# A minibinder against an Enterovirga ribonucleoside-diphosphate reductase

Target, the ribonucleoside-diphosphate reductase of Enterovirga sp. DB1703 (possibly a single domain): MTRSRLPQRRICERFDMTRGNIGYAVTVGFDGSSPREIFVSTHRNTGEMTALARDAAILASLALQYGCPLHVMQAALTRESDGTAAGLAGAVIDQIIERGIAA

Starting binder, 79 residues: MTPEEADRAAYDAQRRALRAHRAMRERGAPPSDLRRVADYMQELSSLVRDMMARRGAGVDEFARELERVVERIEEVASQ

Co-folded model of the target and the binder:
């Protein structure tokens, strides 16, 4: 029957960020020009915080794969009263957008 | 304006707002200025969510509203 095309190219954009004195490596995976995956890792494995970060990245990846664009995620996520992202997921999405990676 | 152009406009507006906000934080802008920008960023978020709900109708006005809001953010952010 109909077979999925192999991706024409695979591109990853990677950057580092710091939040709460913890360093994170963020990787955005693409299918063509479309962002499709987000990976977040840290050199310090702190158990629960690592699992929360991984789950947030998994859910953001699933949202991308089901057609929720980054700008809609950014508009929905929680902010502090001074405008900063309230959580890690929001901070990661902000950085991806701010860097222009998935424009 | 096409839906794809509206998505790009939303992304670009958010990017400009985030860069301005970061610049303000890095130079130690007063808390009152940060709150003003945060309020505009919330307005920007509402515009983005409304655009997704409408899909198509009023897209040109959407782009003008986005630009108006982000320009105010950038004005506050500059010294």
């Amino acid at each position: 029957m109909t077979r999925s095309r192999l991706p024409q190219r695979r591109i990853c954009e990677r950057f580092d960020m710091t939040r709460g004195n913890i360093g994170y490596a963020v990787t955005v995976g693409f299918d063509g020009s479309s962002p499709r995956e987000i990976f977040v890792s840290t050199h310090r494995n702190t158990g629960e915080m690592t699992a929360l970060a991984r789950d947030a990245a998994i859910l953001a990846s699933l949202a991308l794969q089901y057609g929720c664009p980054l700008h809609v995620m950014q508009a929905a996520l929680t902010r502090e009263s001074d405008g900063t992202a309230a959580g890690l997921a929001g901070a990661v999405i902000d950085q991806i957008i701010e860097r222009g990676i998935a424009a | 304006m096409t839906p794809e152009e509206a998505d790009r406009a939303a992304y670009d507006a958010q990017r400009r707002a985030l860069r301005a906000h970061r610049a303000m934080r890095e130079r130690g802008a007063p808390p009152s200025d940060l709150r003003r920008v945060a309020d505009y960023m919330q307005e920007l978020s509402s515009l983005v969510r409304d655009m997704m709900a409408r899909r198509g109708a009023g897209v040109d006005e959407f782009a003008r509203e986005l630009e108006r809001v982000v320009e105010r953010i950038e004005e506050v952010a500059s010294q």

The site comprised a target helix bearing H71, Q74 and A75, a loop including R79 and D82, and a later helix bearing I97 and E98 that led into a tail ending at A103. The binder's first helix ran across all of these regions, while its second met the H71 helix and the loop.

All structures and changes in binding were predicted by computation, and none was checked by experiment. Each mutant was built on the best design so far, called the reference, and compared with it.

## D7E

Binder D7, early in the first helix, lay against target H71 and hydrogen-bonded to it. With glutamate there, the modelled interface improved, and the mutant became the reference. E7 made the same contacts, while the salt bridge from binder R25 to target D82 disappeared. The longer acid may have reached the histidine more comfortably, but the contacts did not explain the gain.

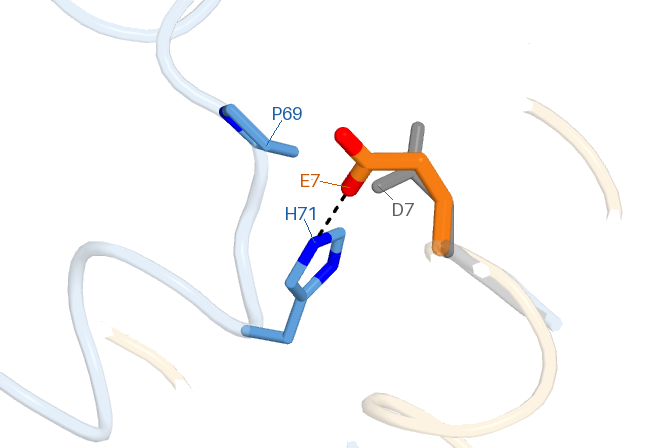
D7E beside target P69 and H71, with the old side chain in gray, the new one in orange and target residues in blue. Dashes in these pictures mark polar contacts in a single prediction; some don't hold up in repeat predictions, and the text doesn't count them.

## R49K

In the second helix, binder R49 rested on target A75 and hydrogen-bonded to its backbone. The modelled interface was essentially unchanged by lysine, so the reference stayed. K49 kept the packing without the bond, suggesting that the bond contributed little.

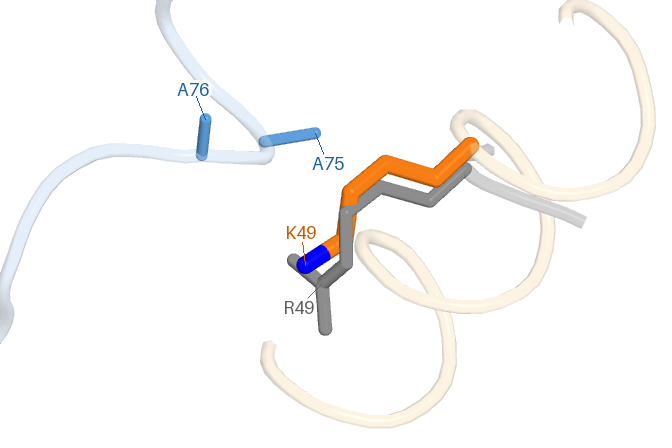
R49K with target A75 and A76.

## Y11V + Q14L + M41W

Binder Y11 lay against target I97, A102 and A103, bonding to the tail's backbone. Binder Q14 touched target I97 and hydrogen-bonded to Q74 and the H71 backbone, while binder M41 only grazed target R79 and G83.

The modelled interface deteriorated sharply, leaving no reliable binding pose, and the edits were dropped. Valine and leucine cannot form side-chain hydrogen bonds, and tryptophan may have crowded the loop, but their effects could not be separated.

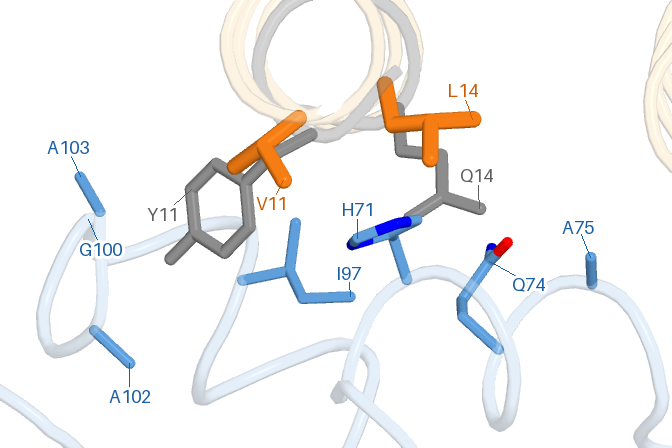
Y11V and Q14L, overlaid on the reference's pose, with target H71, Q74, A75, I97 and the tail.

## E65K

Binder E65, in the third helix, had no lasting contact with the target. Reversing its charge left the modelled interface about the same, and the edit was not kept. K65 also stayed clear of the target, which probably explained the indifference, although binder V48 picked up a contact with target V72.

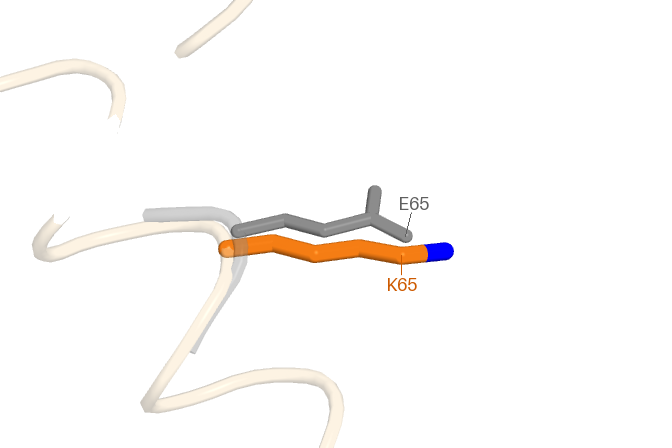
E65K, with no target residue near enough to show.

## R25H

Binder R25, late in the first helix, touched target T84. On substitution with histidine, the modelled interface deteriorated, so arginine stayed. H25 still reached T84; elsewhere, binder Y11 gained target H71 and binder Q14 lost target I97. A long, positive side chain may have better suited the neighbourhood of acidic target D82, even though the reference lacked that salt bridge.

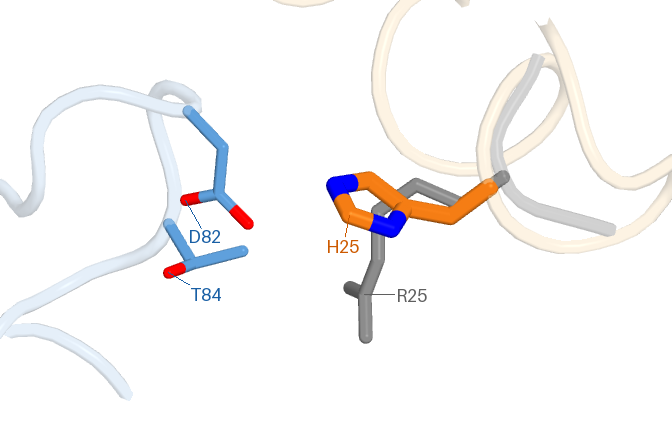
R25H near target D82 and T84.

## R55G

Binder R55 sat in the loop after the second helix, without a persistent target contact. Glycine improved the modelled interface and was carried forward. G55 made no steady contact either, but binder Y11 now touched target G100 and bonded to the backbone of I101 instead of A102 and A103. Glycine's backbone freedom may have eased the turn between helices, an indirect effect that the contacts could not establish.

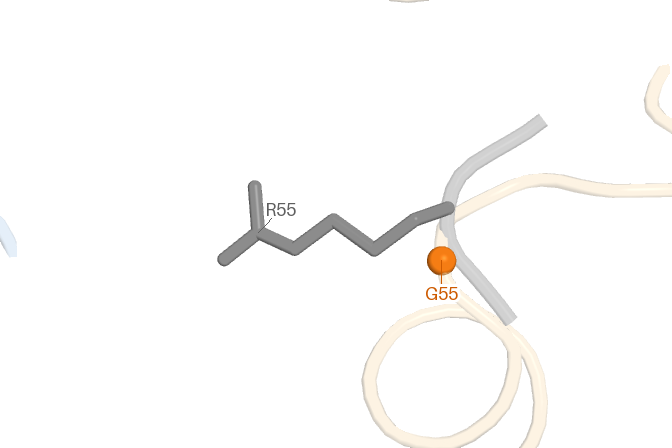
R55G, too far from the target for any of its residues to appear.

## Q14T

Binder Q14 lay against target H71, Q74 and I97, hydrogen-bonding to Q74 and the H71 backbone. The modelled interface deteriorated with threonine, and the reference was retained. T14 touched the same residues but formed neither bond, presumably because its hydroxyl could not reach as far as the amide. Binder Y11 also lost its bond to the target I96 backbone.

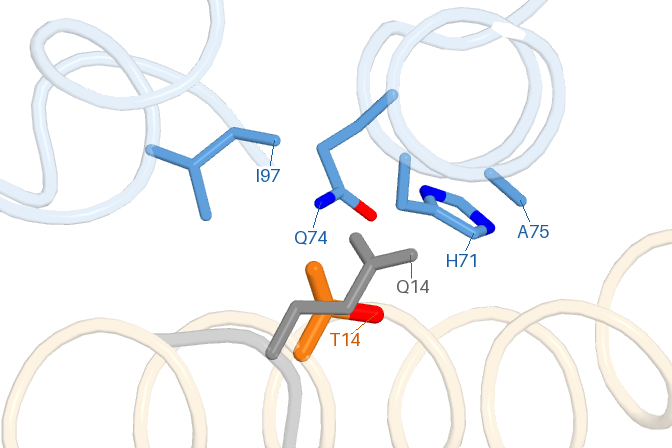
Q14T among target H71, Q74, A75 and I97.

## H21E

Binder H21 lay against target G83 and T84 and hydrogen-bonded to the D82 backbone. Glutamate caused a severe deterioration of the modelled interface and was discarded. No dependable pose emerged. A likely reason was that the carboxylate could not donate a hydrogen bond as histidine can, and brought negative charge close to target D82.

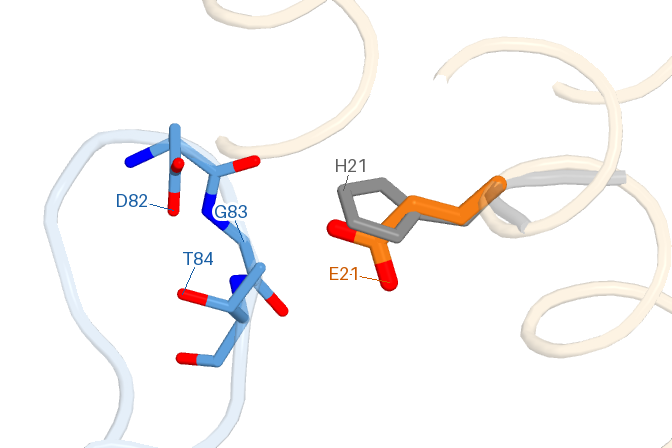
H21E, overlaid on the reference's pose, with target D82, G83 and T84.

## A38Y

From the second helix, binder A38 pressed its methyl group against target D82. With tyrosine, the modelled interface deteriorated so far that the binder had no well-defined placement, and alanine was kept. The binder probably approached the loop too closely here to accommodate an aromatic ring.

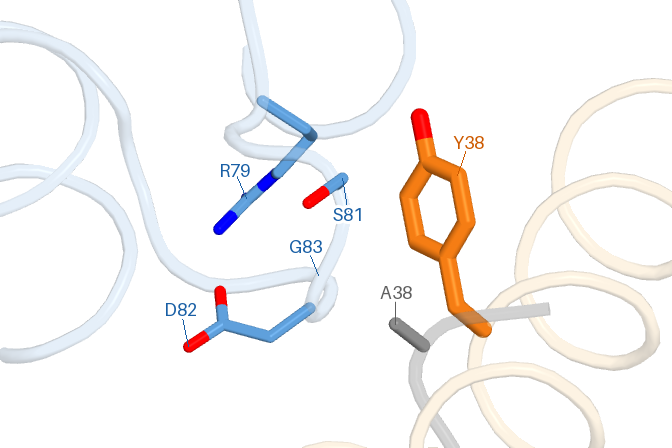
A38Y facing target R79, S81, D82 and G83.

## R49K + M51Y + G58A

Binder R49 hydrogen-bonded to the target A75 backbone, binder M51 brushed target H71, and G58, in a binder loop, had no regular target contact. Together the edits improved the modelled interface, giving a new reference.

K49 rested on target A75 without the bond, and neither Y51 nor A58 touched the target consistently. Binder Y11 gained target L70, and binder V48 gained target V72. R49K had been neutral alone on an earlier reference, so the other edits may have adjusted how the helices sat, but no single one could be credited.

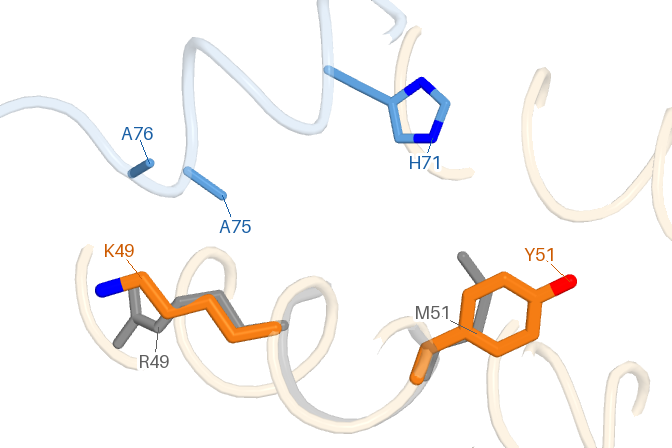
R49K and M51Y with target H71, A75 and A76.

## Q14H

In the new reference, binder Q14 still touched and hydrogen-bonded to target H71 and Q74. The modelled interface deteriorated greatly with histidine, which was not adopted. H14 kept the Q74 bond but lost the one to the H71 backbone, and binder Y11 let go of target L70, G100 and I101. The rigid ring apparently could not reproduce the flexible amide's geometry, and may have disturbed the tyrosine a helical turn away.

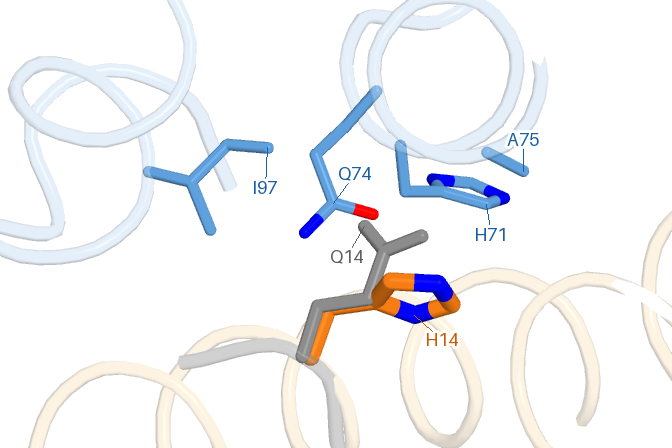
Q14H with target H71, Q74, A75 and I97.

## E7Q + Y11I + Q14M

Binder E7 touched target H71, and binder Q14 bonded to target H71 and Q74. Between them, Y11 spanned target L70, I97 and the tail, bonding to the I96 and I101 backbones. A large deterioration of the modelled interface followed, and the reference stood.

Q7 kept its contact, but I11 reached only target H71. M14 touched target H71, Q74, A75 and I97 without hydrogen bonds. Hydrophobic packing seemed a poor substitute for the polar links and tail contacts, though each edit's share was unknown.

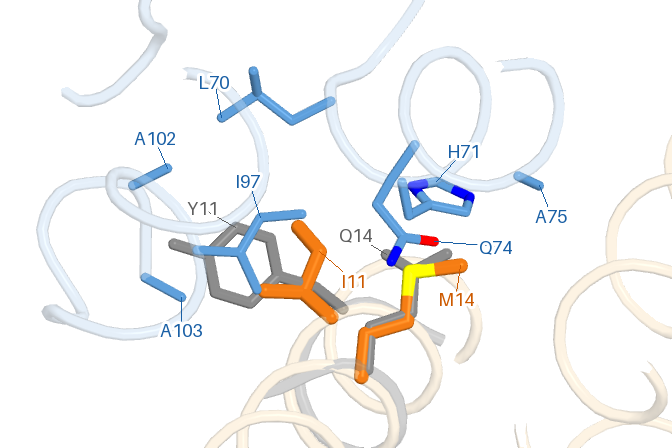
Y11I and Q14M with target L70, H71, Q74, A75, I97, A102 and A103.

## R8Y + Y11Q + K49Q

Binder R8 skimmed target A103, binder Y11 held target L70, I97 and the tail, and binder K49 rested on target A75. The modelled interface deteriorated, and none of the edits was retained.

Y8 remained peripheral, and Q49 restored a bond to the target A75 backbone. Q11 touched only target H71, while binder R15 lost target G100 and its bond to the E98 backbone. Losing the tyrosine's reach was a plausible cause, although this mutant did not isolate it.

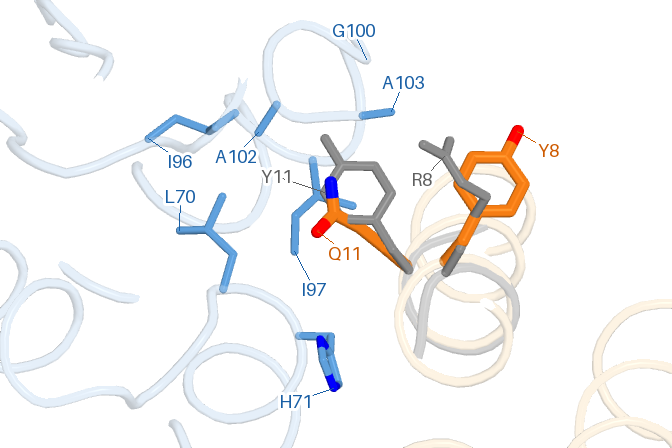
Y11Q and R8Y with target L70, H71, I96, I97 and the tail.

## R8D + R15L + H21L

Binder R8 lay at the fringe by target A103. Binder R15 touched target I97, E98 and G100 and bonded to the E98 backbone, while binder H21 bonded to the target D82 backbone. The modelled interface deteriorated drastically, with no credible pose, and the mutant was set aside. The leucines removed hydrogen-bonding groups at separate patches, and the binder lost positive charge near an acidic helix; either could have contributed.

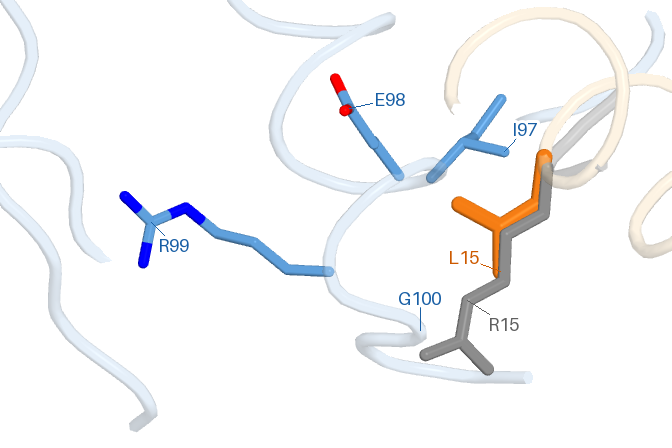
R15L, overlaid on the reference's pose, with target I97, E98, R99 and G100.

## Q14R

Binder Q14 linked target Q74 and the H71 backbone through its amide. Arginine made the modelled interface deteriorate steeply, so glutamine remained. R14 bonded to target Q74 and touched I97 but left H71 altogether. Binder Y11 lost target G100 and I101, and the salt bridge from binder R25 to target D82 also went.

Every lone replacement of Q14 had lost the H71 backbone bond. Histidine and arginine cost more than threonine had on an earlier reference, hinting that bulk added to the penalty.

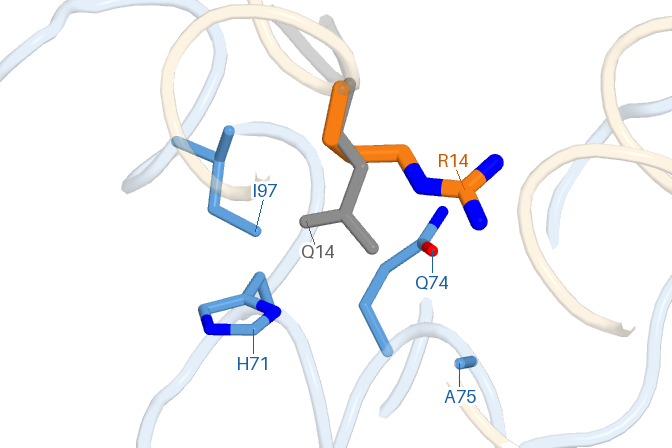
Q14R amid target H71, Q74, A75 and I97.

## R8E

Binder R8 made only glancing contact with target A103. After the charge reversal, the modelled interface deteriorated, and the edit was left out. E8 had no stable target contact; binder Y11 lost target L70 and traded its I101 backbone bond for one to A102, and binder R25 lost its salt bridge. The glutamate may have been repelled by the terminal carboxylate at A103, which would matter only if the real chain ends there.

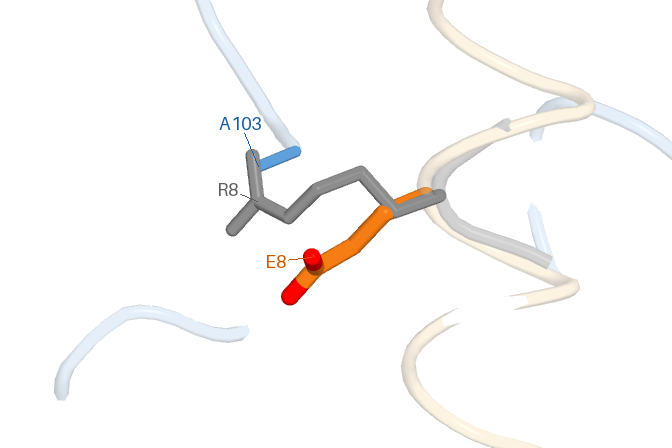
R8E near target A103.

## H21N + M41K + S45G

Binder H21 touched target G83 and T84 and bonded to the D82 backbone. In the second helix, binder M41 lay against target R79, and binder S45 against target A75. The modelled interface deteriorated heavily, and the reference was kept.

N21 preserved the bond but lost the ring's packing, K41 placed a positive charge beside target R79, and G45 scarcely reached target A75. Lost packing, repulsion and glycine's tendency to loosen helices could all have played a part.

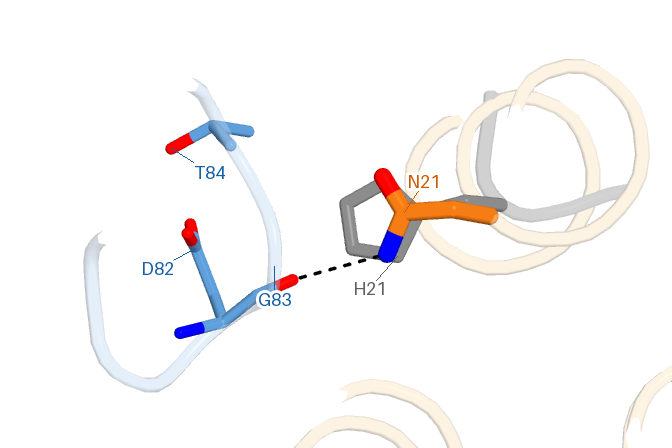
H21N with target D82, G83 and T84.

## The final design

The best design carried D7E + R49K + M51Y + R55G + G58A. Its modelled interface was confidently placed and greatly improved over the start.

Final binder: MTPEEAERAAYDAQRRALRAHRAMRERGAPPSDLRRVADYMQELSSLVKDYMARGGAAVDEFARELERVVERIEEVASQ

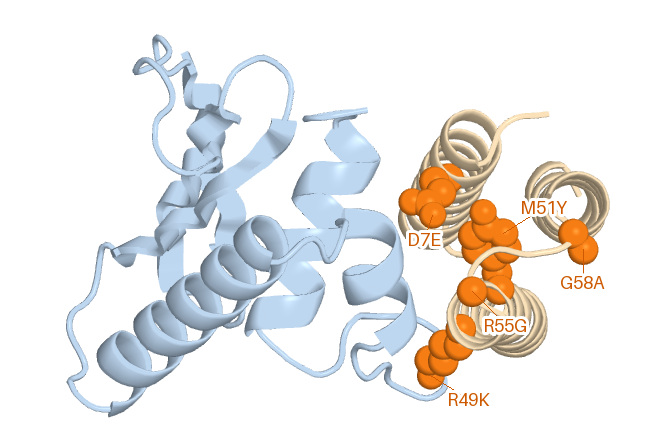
The final complex, with the target in pale blue, the binder in pale orange and side chains that differ from the start as orange spheres.

## What the target wants from a binder

The predictions favored an interface carried by the binder's first helix. Glutamine at 14 had the clearest support, bonding to both target Q74 and the H71 backbone. Tyrosine at 11 joined target L70 and I97 to the tail, though it was only replaced alongside other edits. At the target's D82 loop, the models favored histidine at 21, which combined hydrogen bonding with packing, arginine at 25 and a small residue at 38. Glutamate was preferred to aspartate at 7, beside target H71.

Binder R15, L18, R19 and R22 supplied hydrophobic contact and positive charge around target I97 and E98, while V48 and M52 covered target V72; none was tested alone. Position 49 accepted arginine or lysine. Further predicted gains came with edits in and near the loop after the second helix, mostly outside the contact surface.

The predictions argued against replacing binder Q14, placing acids at 8 or 21, or adding bulk at 38. Less certainly, they disfavored shrinking Y11 or putting a positive charge at 41, opposite target R79.